Student: The target is a DUF3841 domain-containing protein from Eubacterium pyruvativorans, or possibly one domain of it, and the binder is a 66-residue minibinder.

Target sequence: MNERVTMWSSQTPEVLDIIRRDGVSTVKRAYIRKKYGETAWIFLEAYDFMNGALRRKVPQPEGAESPVWMFRDPSRASMDASSVLLELSVPADQMICFDLREWQKILGLSFLGSREETAAFQRKLKRFGIREVSDVFGSGFYPSLRREVINSWQNLFSDTAIYEEYIQGAAWCIRKEWIISVTEGGQTNE

Starting binder sequence: MEEDPYKPTLEEDAAHLRFKLKFLVRKLRNNKDDEEGIEEWKKELKEFLKEIIDFFKRFERFIKRR

Co-folded model of the target and the binder:
């Protein structure tokens, strides 16, 4: 069965041009370094986790190195005057979905767990003299703690129902045949 | 085709700004006795404030669409 899900993704006009010309657009890992500069290593940690999760469900196409983001609620897609909003019909087997609020915690390199588990982990950090969980990742001194944090991120994919306004999706690409509609951004006050 | 094809999500912008603030605070503490370092820190702070303003403009538009 090939179920489809309507998703929205805000993209640049350049991405739309690539999709129209080539039939598909993908993200390169090098773009993340350029985009974020000194914070890039943080995003690469989170993205490496998501890449692993996506790869387990969706075969990784040639040239795709990082996820493309999409949302069930179009109001969650960021828009500005230079953006286009893509309404997409996406095969369910070509993406994974998760709660964007929990994903935001992973983007901060936070531990994901129950209240009890999180409290226990915070006490462990305190015993090691670690003020912030992100410091577990940068130094190389805490490989066991780093693994523990990354392992906790599996909770992103719990069976808990997610309100539609919080559903975010990850896919390897956007394909031309997925596009239902295109809405262009308007002028904005700056 | 070599342009950066993807803009950050609102959540990614928020995460980026949180870490930049953390880095700015750390740099201030590390440079508190270095006059040249403090001047460079002030330039970085001004750039961060511009990013904060841009983020709030995105966030405001996001709220208005609801």
């Amino acid at each position: 069965m090939n179920e489809r899900v309507t998703m929205w993704s805000s993209q640049t006009p350049e991405v739309l041009d690539i999709i129209r010309r080539d039939g598909v657009s993908t993200v390169k890992r090098a773009y993340i370094r350029k985009k974020y500069g000194e914070t890039a290593w943080i995003f690469l940690e989170a993205y490496d986790f998501m890449n692993g999760a996506l790869r387990r469900k969706v075969p990784q196409p040639e040239g795709a190195e990082s996820p493309v983001w999409m949302f069930r609620d179009p109001s969650r897609a960021s828009m500005d005057a230079s953006s286009v909003l893509l309404e997409l019909s996406v095969p369910a087997d070509q993406m994974i979905c998760f709660d964007l609020r929990e994903w935001q915690k992973i983007l901060g390199l936070s531990f994901l767990g129950s209240r009890e588990e999180t409290a226990a982990f915070q006490r462990k950090l305190k015993r090691f003299g670690i003020r912030e969980v992100s410091d577990v990742f940068g130094s190389g001194f805490y490989p066991s703690l780093r693994r523990e944090v990354i392992n906790s991120w599996q909770n992103l994919f719990s069976d808990t129902a997610i309100y539609e306004e919080y559903i975010q999706g990850a896919a390897w690409c956007i394909r031309k045949e997925w596009i239902i509609s295109v809405t262009e951004g308007g002028q904005t006050n700056e | 085709m070599e342009e950066d094809p993807y803009k950050p999500t609102l959540e990614e912008d928020a995460a980026h700004l949180r870490f930049k603030l953390k880095f700015l605070v750390r740099k201030l503490r590390n440079n508190k006795d270095d006059e040249e370092g403090i001047e460079e820190w002030k330039k970085e702070l001004k750039e961060f404030l511009k990013e904060i303003i841009d983020f709030f403009k995105r966030f405001e538009r996001f709220i208005k669409r609801r």

What does the site look like?

Tutor: It includes the target's aromatic Y36, F43, Y47 and W69, nonpolar I42 and L107, and charged K35, E38, D80 and D135. The binder meets it with an N-terminal loop and two helices. All the structures and outcomes here come from structure prediction, with no experimental check.

Student: Taking the starting binder as the parent, what does E11P+E12R+R29K+R58M do?

Tutor: It is expected to hurt badly, and the variant has no reliable pose. In the parent, binder E11 touches target Q104, E12 hydrogen-bonds to target Y47 and W69, R29 lies near target R131, and R58 hydrogen-bonds to target S78. Proline could disturb the first helix and arginine reverses the charge at 12, but the blame can't be divided here.

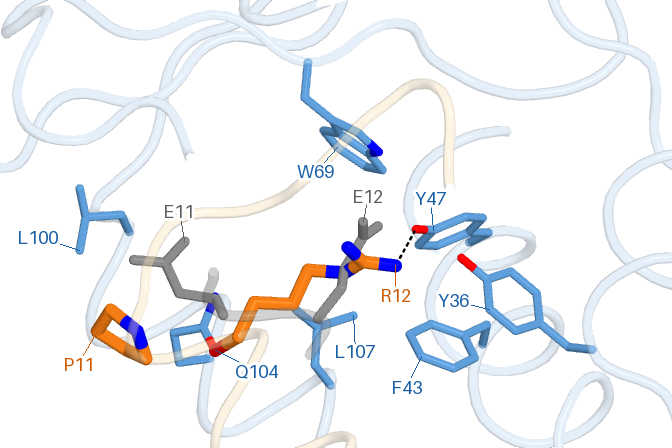
E12R and E11P near target Y47, W69 and Q104, with old side chains in gray, new ones in orange and target residues in blue. The close-ups each come from a single predicted structure, whose polar contacts are dashed; the discussion ignores those that don't recur across predictions.

Student: And R58N+F62E?

Tutor: No real change is expected, so the parent stays. In the second helix, position 58 gives up its hydrogen bond to target S78 and only grazes D80. Position 62 leaves target S75 and R76 and hydrogen-bonds to the backbone of M79. The gains may offset the losses, or this patch may simply be tolerant.

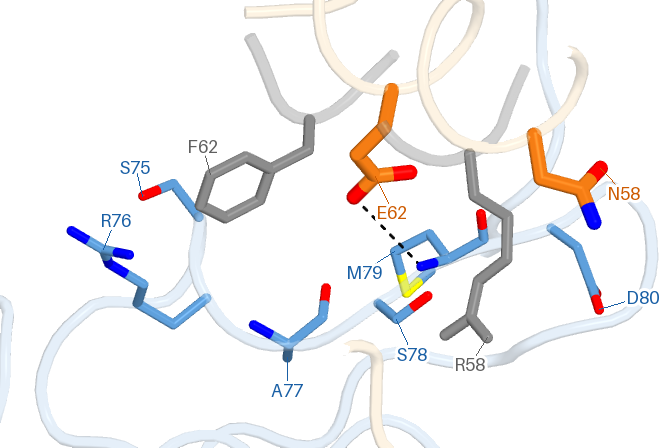
F62E and R58N beside target S75, R76, S78, M79 and D80.

Student: What about K7L?

Tutor: It should make little difference, and it isn't kept. This loop position trades a salt bridge with target D80 for contact with target S10 and Q11, while binder Y6 picks up target Y36. The salt bridge appears replaceable.

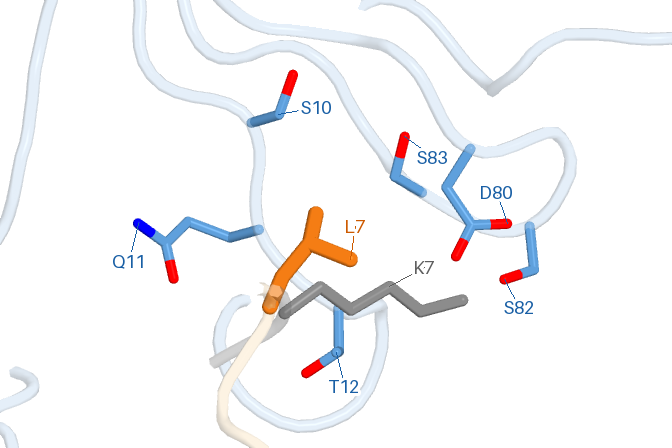
K7L with target S10, Q11 and D80.

Student: How does F23K fare?

Tutor: That substitution is expected to hurt. Binder F23, on the first helix, lies against target E38, T39 and I42, and with lysine the model can't place the binder with confidence. A positive charge might seem to suit E38, but it evidently doesn't replace the ring's broad nonpolar surface.

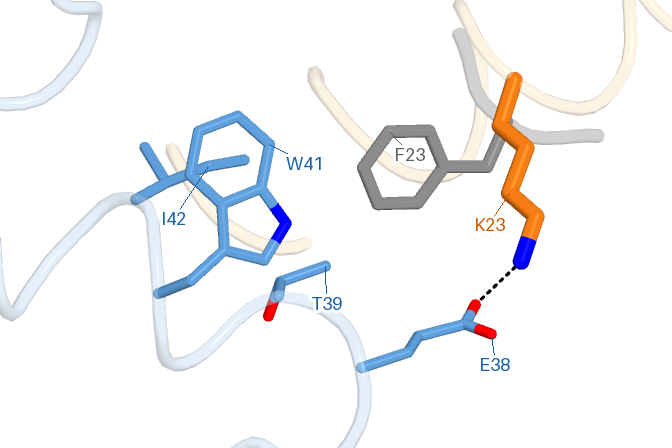
F23K with target E38, T39 and I42.

Student: What happens with H16Y?

Tutor: It is expected to help, and this variant becomes the parent. Tyrosine keeps the histidine's place on the first helix against target Y36, T39 and F43, though without the hydrogen bond to T39. The larger ring probably fills this aromatic patch better. Elsewhere, binder D4 gains a salt bridge with target K35, and binder K22 loses its packing against target E132.

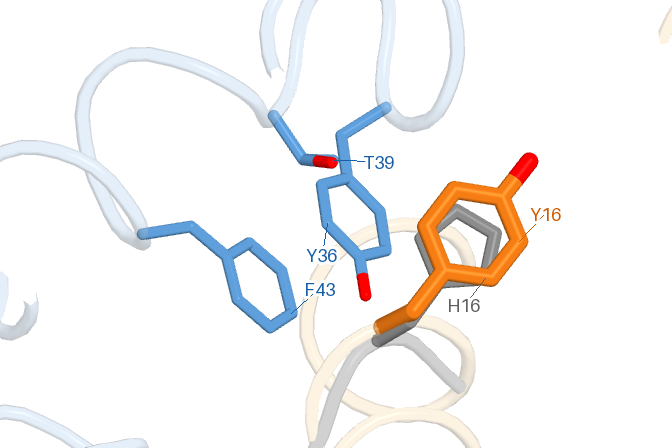
H16Y among target Y36, T39 and F43.

Student: And F19V?

Tutor: Expect it to hurt. Binder F19, about a helical turn further on, spans target I42, G108 and S134. Valine keeps I42 and G108 but falls short of S134. The binder shifts, making some new contacts while its T9 loses target F71 and its A15 loses target F43. A large side chain here seems to keep the helix seated.

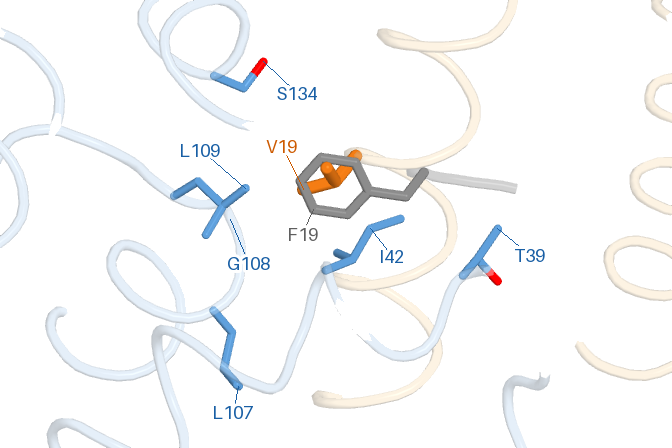
F19V with target I42, G108 and S134.

Student: What does K27H do?

Tutor: This variant is also expected to hurt. Binder K27, further along the first helix, has a salt bridge with target E38, which becomes a hydrogen bond with histidine. Being shorter and mostly neutral, histidine is probably a poorer partner for glutamate. Binder Y6 also changes partners, however, so the cause may not be purely local.

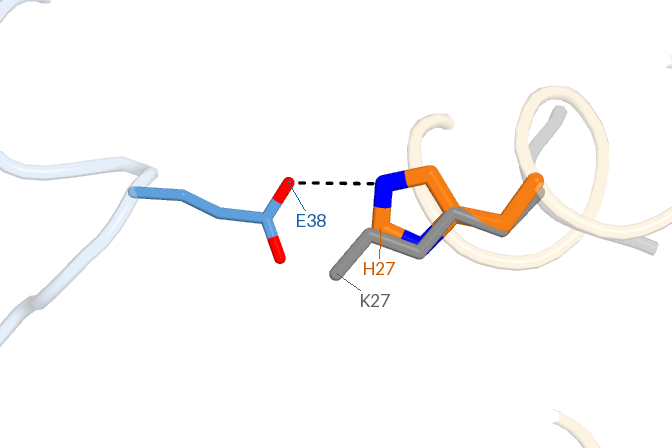
K27H and target E38.

Student: What about Y6F?

Tutor: It is expected to be about neutral, and the parent stays. In the parent's loop, Y6 rests against target Q11, V15, T26 and V27, with hydrogen bonds to S25 and, through the backbone, K35. Phenylalanine loses those bonds but keeps the packing and adds target Y31. The hydroxyl looks dispensable in this arrangement.

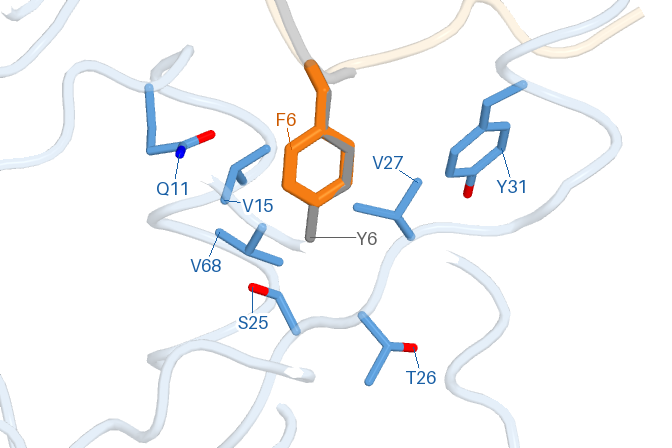
Y6F with target Q11, V15, S25, V27 and Y31.

Student: How does A15L+F19R+K20Q+F23L turn out?

Tutor: Together they are expected to hurt. All lie on the first helix. Leucine at 15 keeps target F43 and L107. Arginine at 19 leaves target G108 and S134, lies along T39, I42 and F43, and hydrogen-bonds to the L107 backbone. Glutamine at 20 loses a salt bridge with target E38, and leucine at 23 touches only E38, giving up T39, W41 and I42. Losing the rings is a plausible cause, given F19V and F23K, but nothing is isolated.

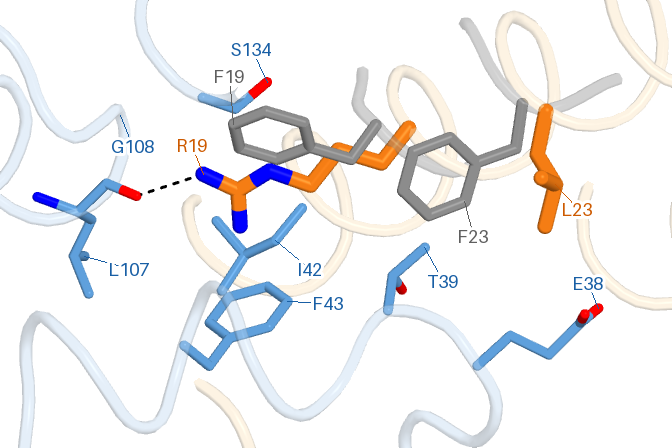
F19R and F23L with target E38, T39, I42, F43 and L107.

Student: And E12R alone?

Tutor: It is expected to hurt severely, leaving no dependable pose. Binder E12 lies against target F43 and L107 while accepting hydrogen bonds from the Y47 hydroxyl and the W69 ring NH. Arginine is bulkier and its charged group donates hydrogen bonds, so it probably can't do that job. It could account for the earlier loss with E11P+E12R+R29K+R58M, though that doesn't clear the other substitutions.

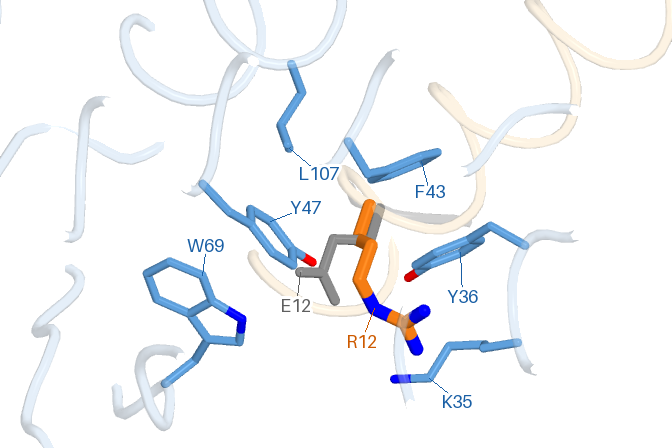
E12R, laid onto the parent's pose, with target F43, Y47, W69 and L107.

Student: What does Y6V do?

Tutor: This too is expected to hurt a great deal. The model finds no convincing placement once the tyrosine lying against target Q11, V15, T26 and V27 is gone. Since phenylalanine is tolerated, the likely need is a large, flat ring, which a short branched side chain can't imitate.

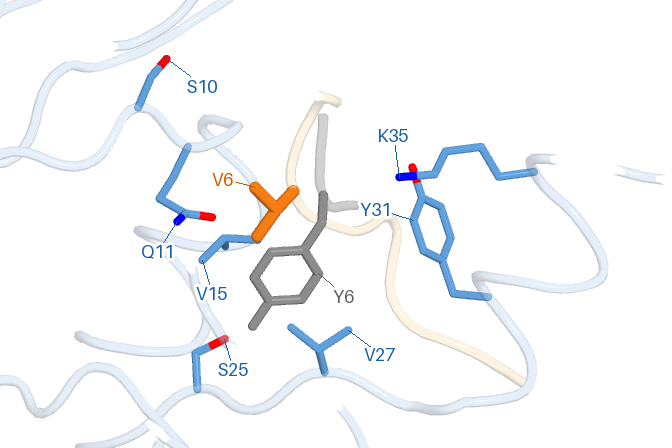
Y6V with target Q11, V15, S25 and V27.

Student: What about D4T?

Tutor: It is expected to help, and it is carried forward. Binder D4 touches target Y31 and has a salt bridge with K35, whereas threonine sits against K34. The loop rearranges: binder P5 loses target T12, E14 and V15, while binder Y6 gains target I32 and Y36 and a hydrogen bond to Y47. The benefit may come from that new seating of Y6 more than from threonine's own contact.

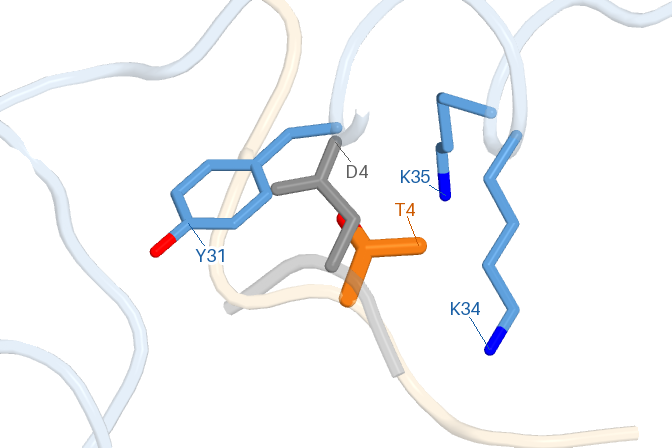
D4T with target Y31, K34 and K35.

Student: And Y6L+A15R+F23I+R61Q?

Tutor: That combination is expected to hurt heavily, and no trustworthy pose remains. It removes binder Y6, now hydrogen-bonded to target Y47 and W69, and F23, which covers target T39 and I42. It also puts a large charged residue at 15, facing target F43 and L107. Binder R61 only brushes the target loop around D80, so it is the least likely culprit, but the effects can't be separated.

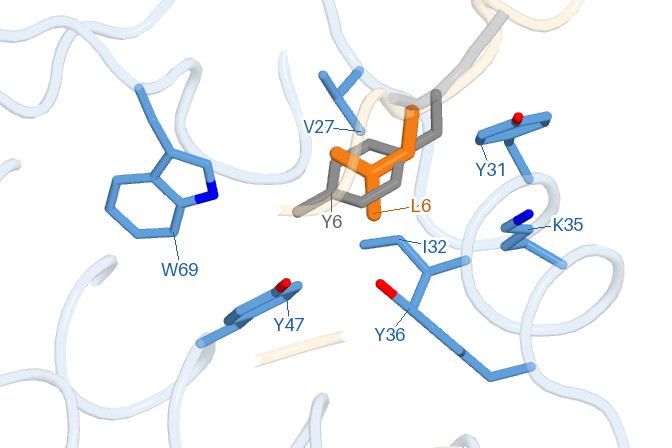
Y6L with target V27, I32, Y36, Y47 and W69.

Student: How does E12D fare?

Tutor: It is expected to hurt greatly, even though the charge is unchanged. Aspartate keeps the hydrogen bond to target Y47 but loses the one to W69, along with the packing against F43 and L107. A few new contacts elsewhere don't compensate. Taken with E12R, this suggests the site needs both glutamate's carboxylate and its reach.

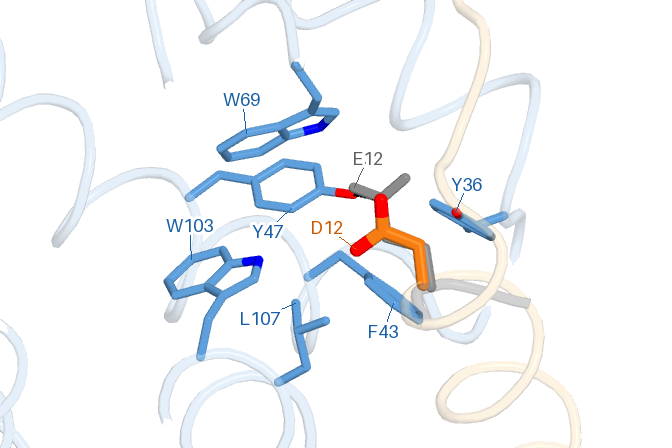
E12D with target F43, Y47, W69 and L107.

Student: What happens with E2K+P8S?

Tutor: The pair is expected to help, giving a new parent. Binder E2 has no lasting target contact, while lysine lies against target K34. Serine at 8 only skims target K35 and Y36, where proline sits firmly. Binder P5 gains target E14, and Y6 gains packing against target K35. A more flexible loop may settle better, but neither substitution can take the credit alone.

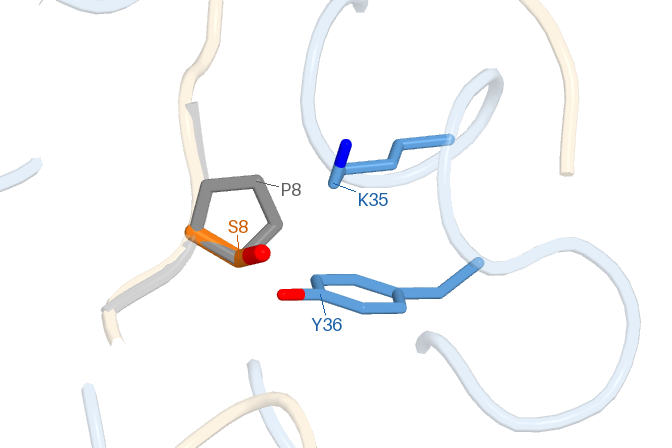
P8S beside target K35 and Y36.

Student: And A15V+E39K+E60I+R61I?

Tutor: This set is expected to help and becomes the parent. Valine at 15 keeps target F43 and L107, perhaps filling the space more snugly. Isoleucine at 61 rests against target M79, replacing arginine's hydrogen bond to that residue's backbone and its contact with D80. Binder positions 39 and 60, on the second helix, make no steady target contact before or after. Binder K7 also gains a hydrogen bond to target S10, and binder L10 reaches target S78. Added nonpolar contact may be the reason, though no single substitution is shown to be responsible.

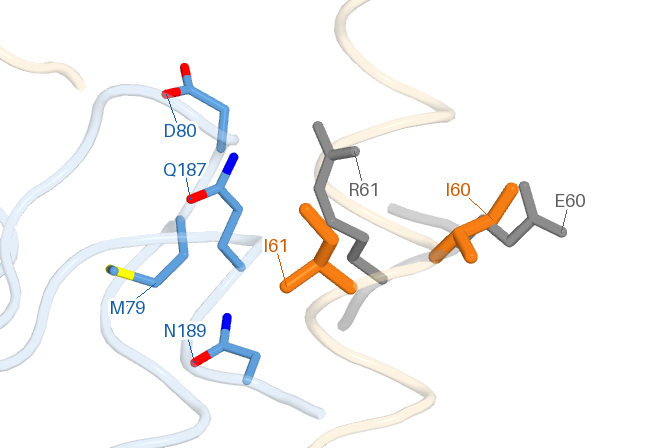
R61I and E60I, with target M79 and D80.

Student: What about D34N?

Tutor: Essentially no change is expected, so it isn't kept. Neither side chain at this binder loop position stays in touch with the target. Binder K7 loses its hydrogen bond to target S10, apparently at little cost.

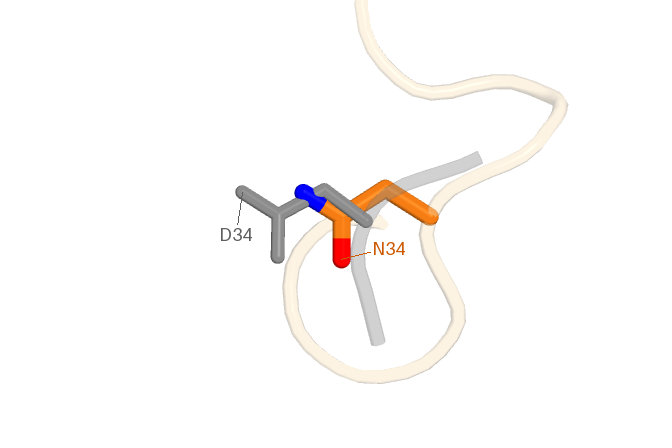
D34N, with no target residue close enough to be drawn.

Student: Which design is best overall?

Tutor: The one carrying E2K+D4T+P8S+A15V+H16Y+E39K+E60I+R61I. It is predicted to be far better than the start, with a confidently modelled interface.

Final binder sequence: MKETPYKSTLEEDAVYLRFKLKFLVRKLRNNKDDEEGIKEWKKELKEFLKEIIDFFKRFIIFIKRR

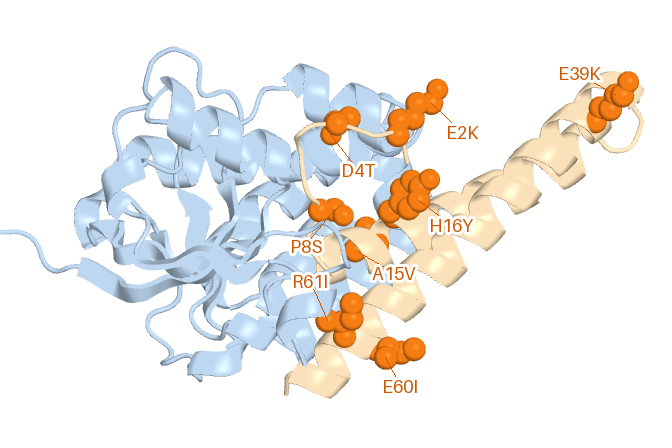
The whole final complex, with the target pale blue, the binder pale orange and side chains that differ from the start as orange spheres.

Student: So what does this target want from a binder?

Tutor: The predictions favor glutamate at binder position 12, reaching target Y47 and W69, and an aromatic ring at 6, among target V27, I32 and Y36. Along the first helix they favor tyrosine at 16 against target Y36 and F43, phenylalanines at 19 and 23 over target I42, and lysine at 27 paired with target E38. Threonine is preferred to aspartate at 4. A small nonpolar residue at 15 and isoleucine at 61 fit well, though their support comes from combined substitutions. Positions 7, 34, 58 and 62 appear more forgiving.

The predictions argue against shortening the side chain at 12 or reversing its charge, replacing the rings at 6, 19 and 23 with smaller or charged side chains, and giving up the positive charge at 27.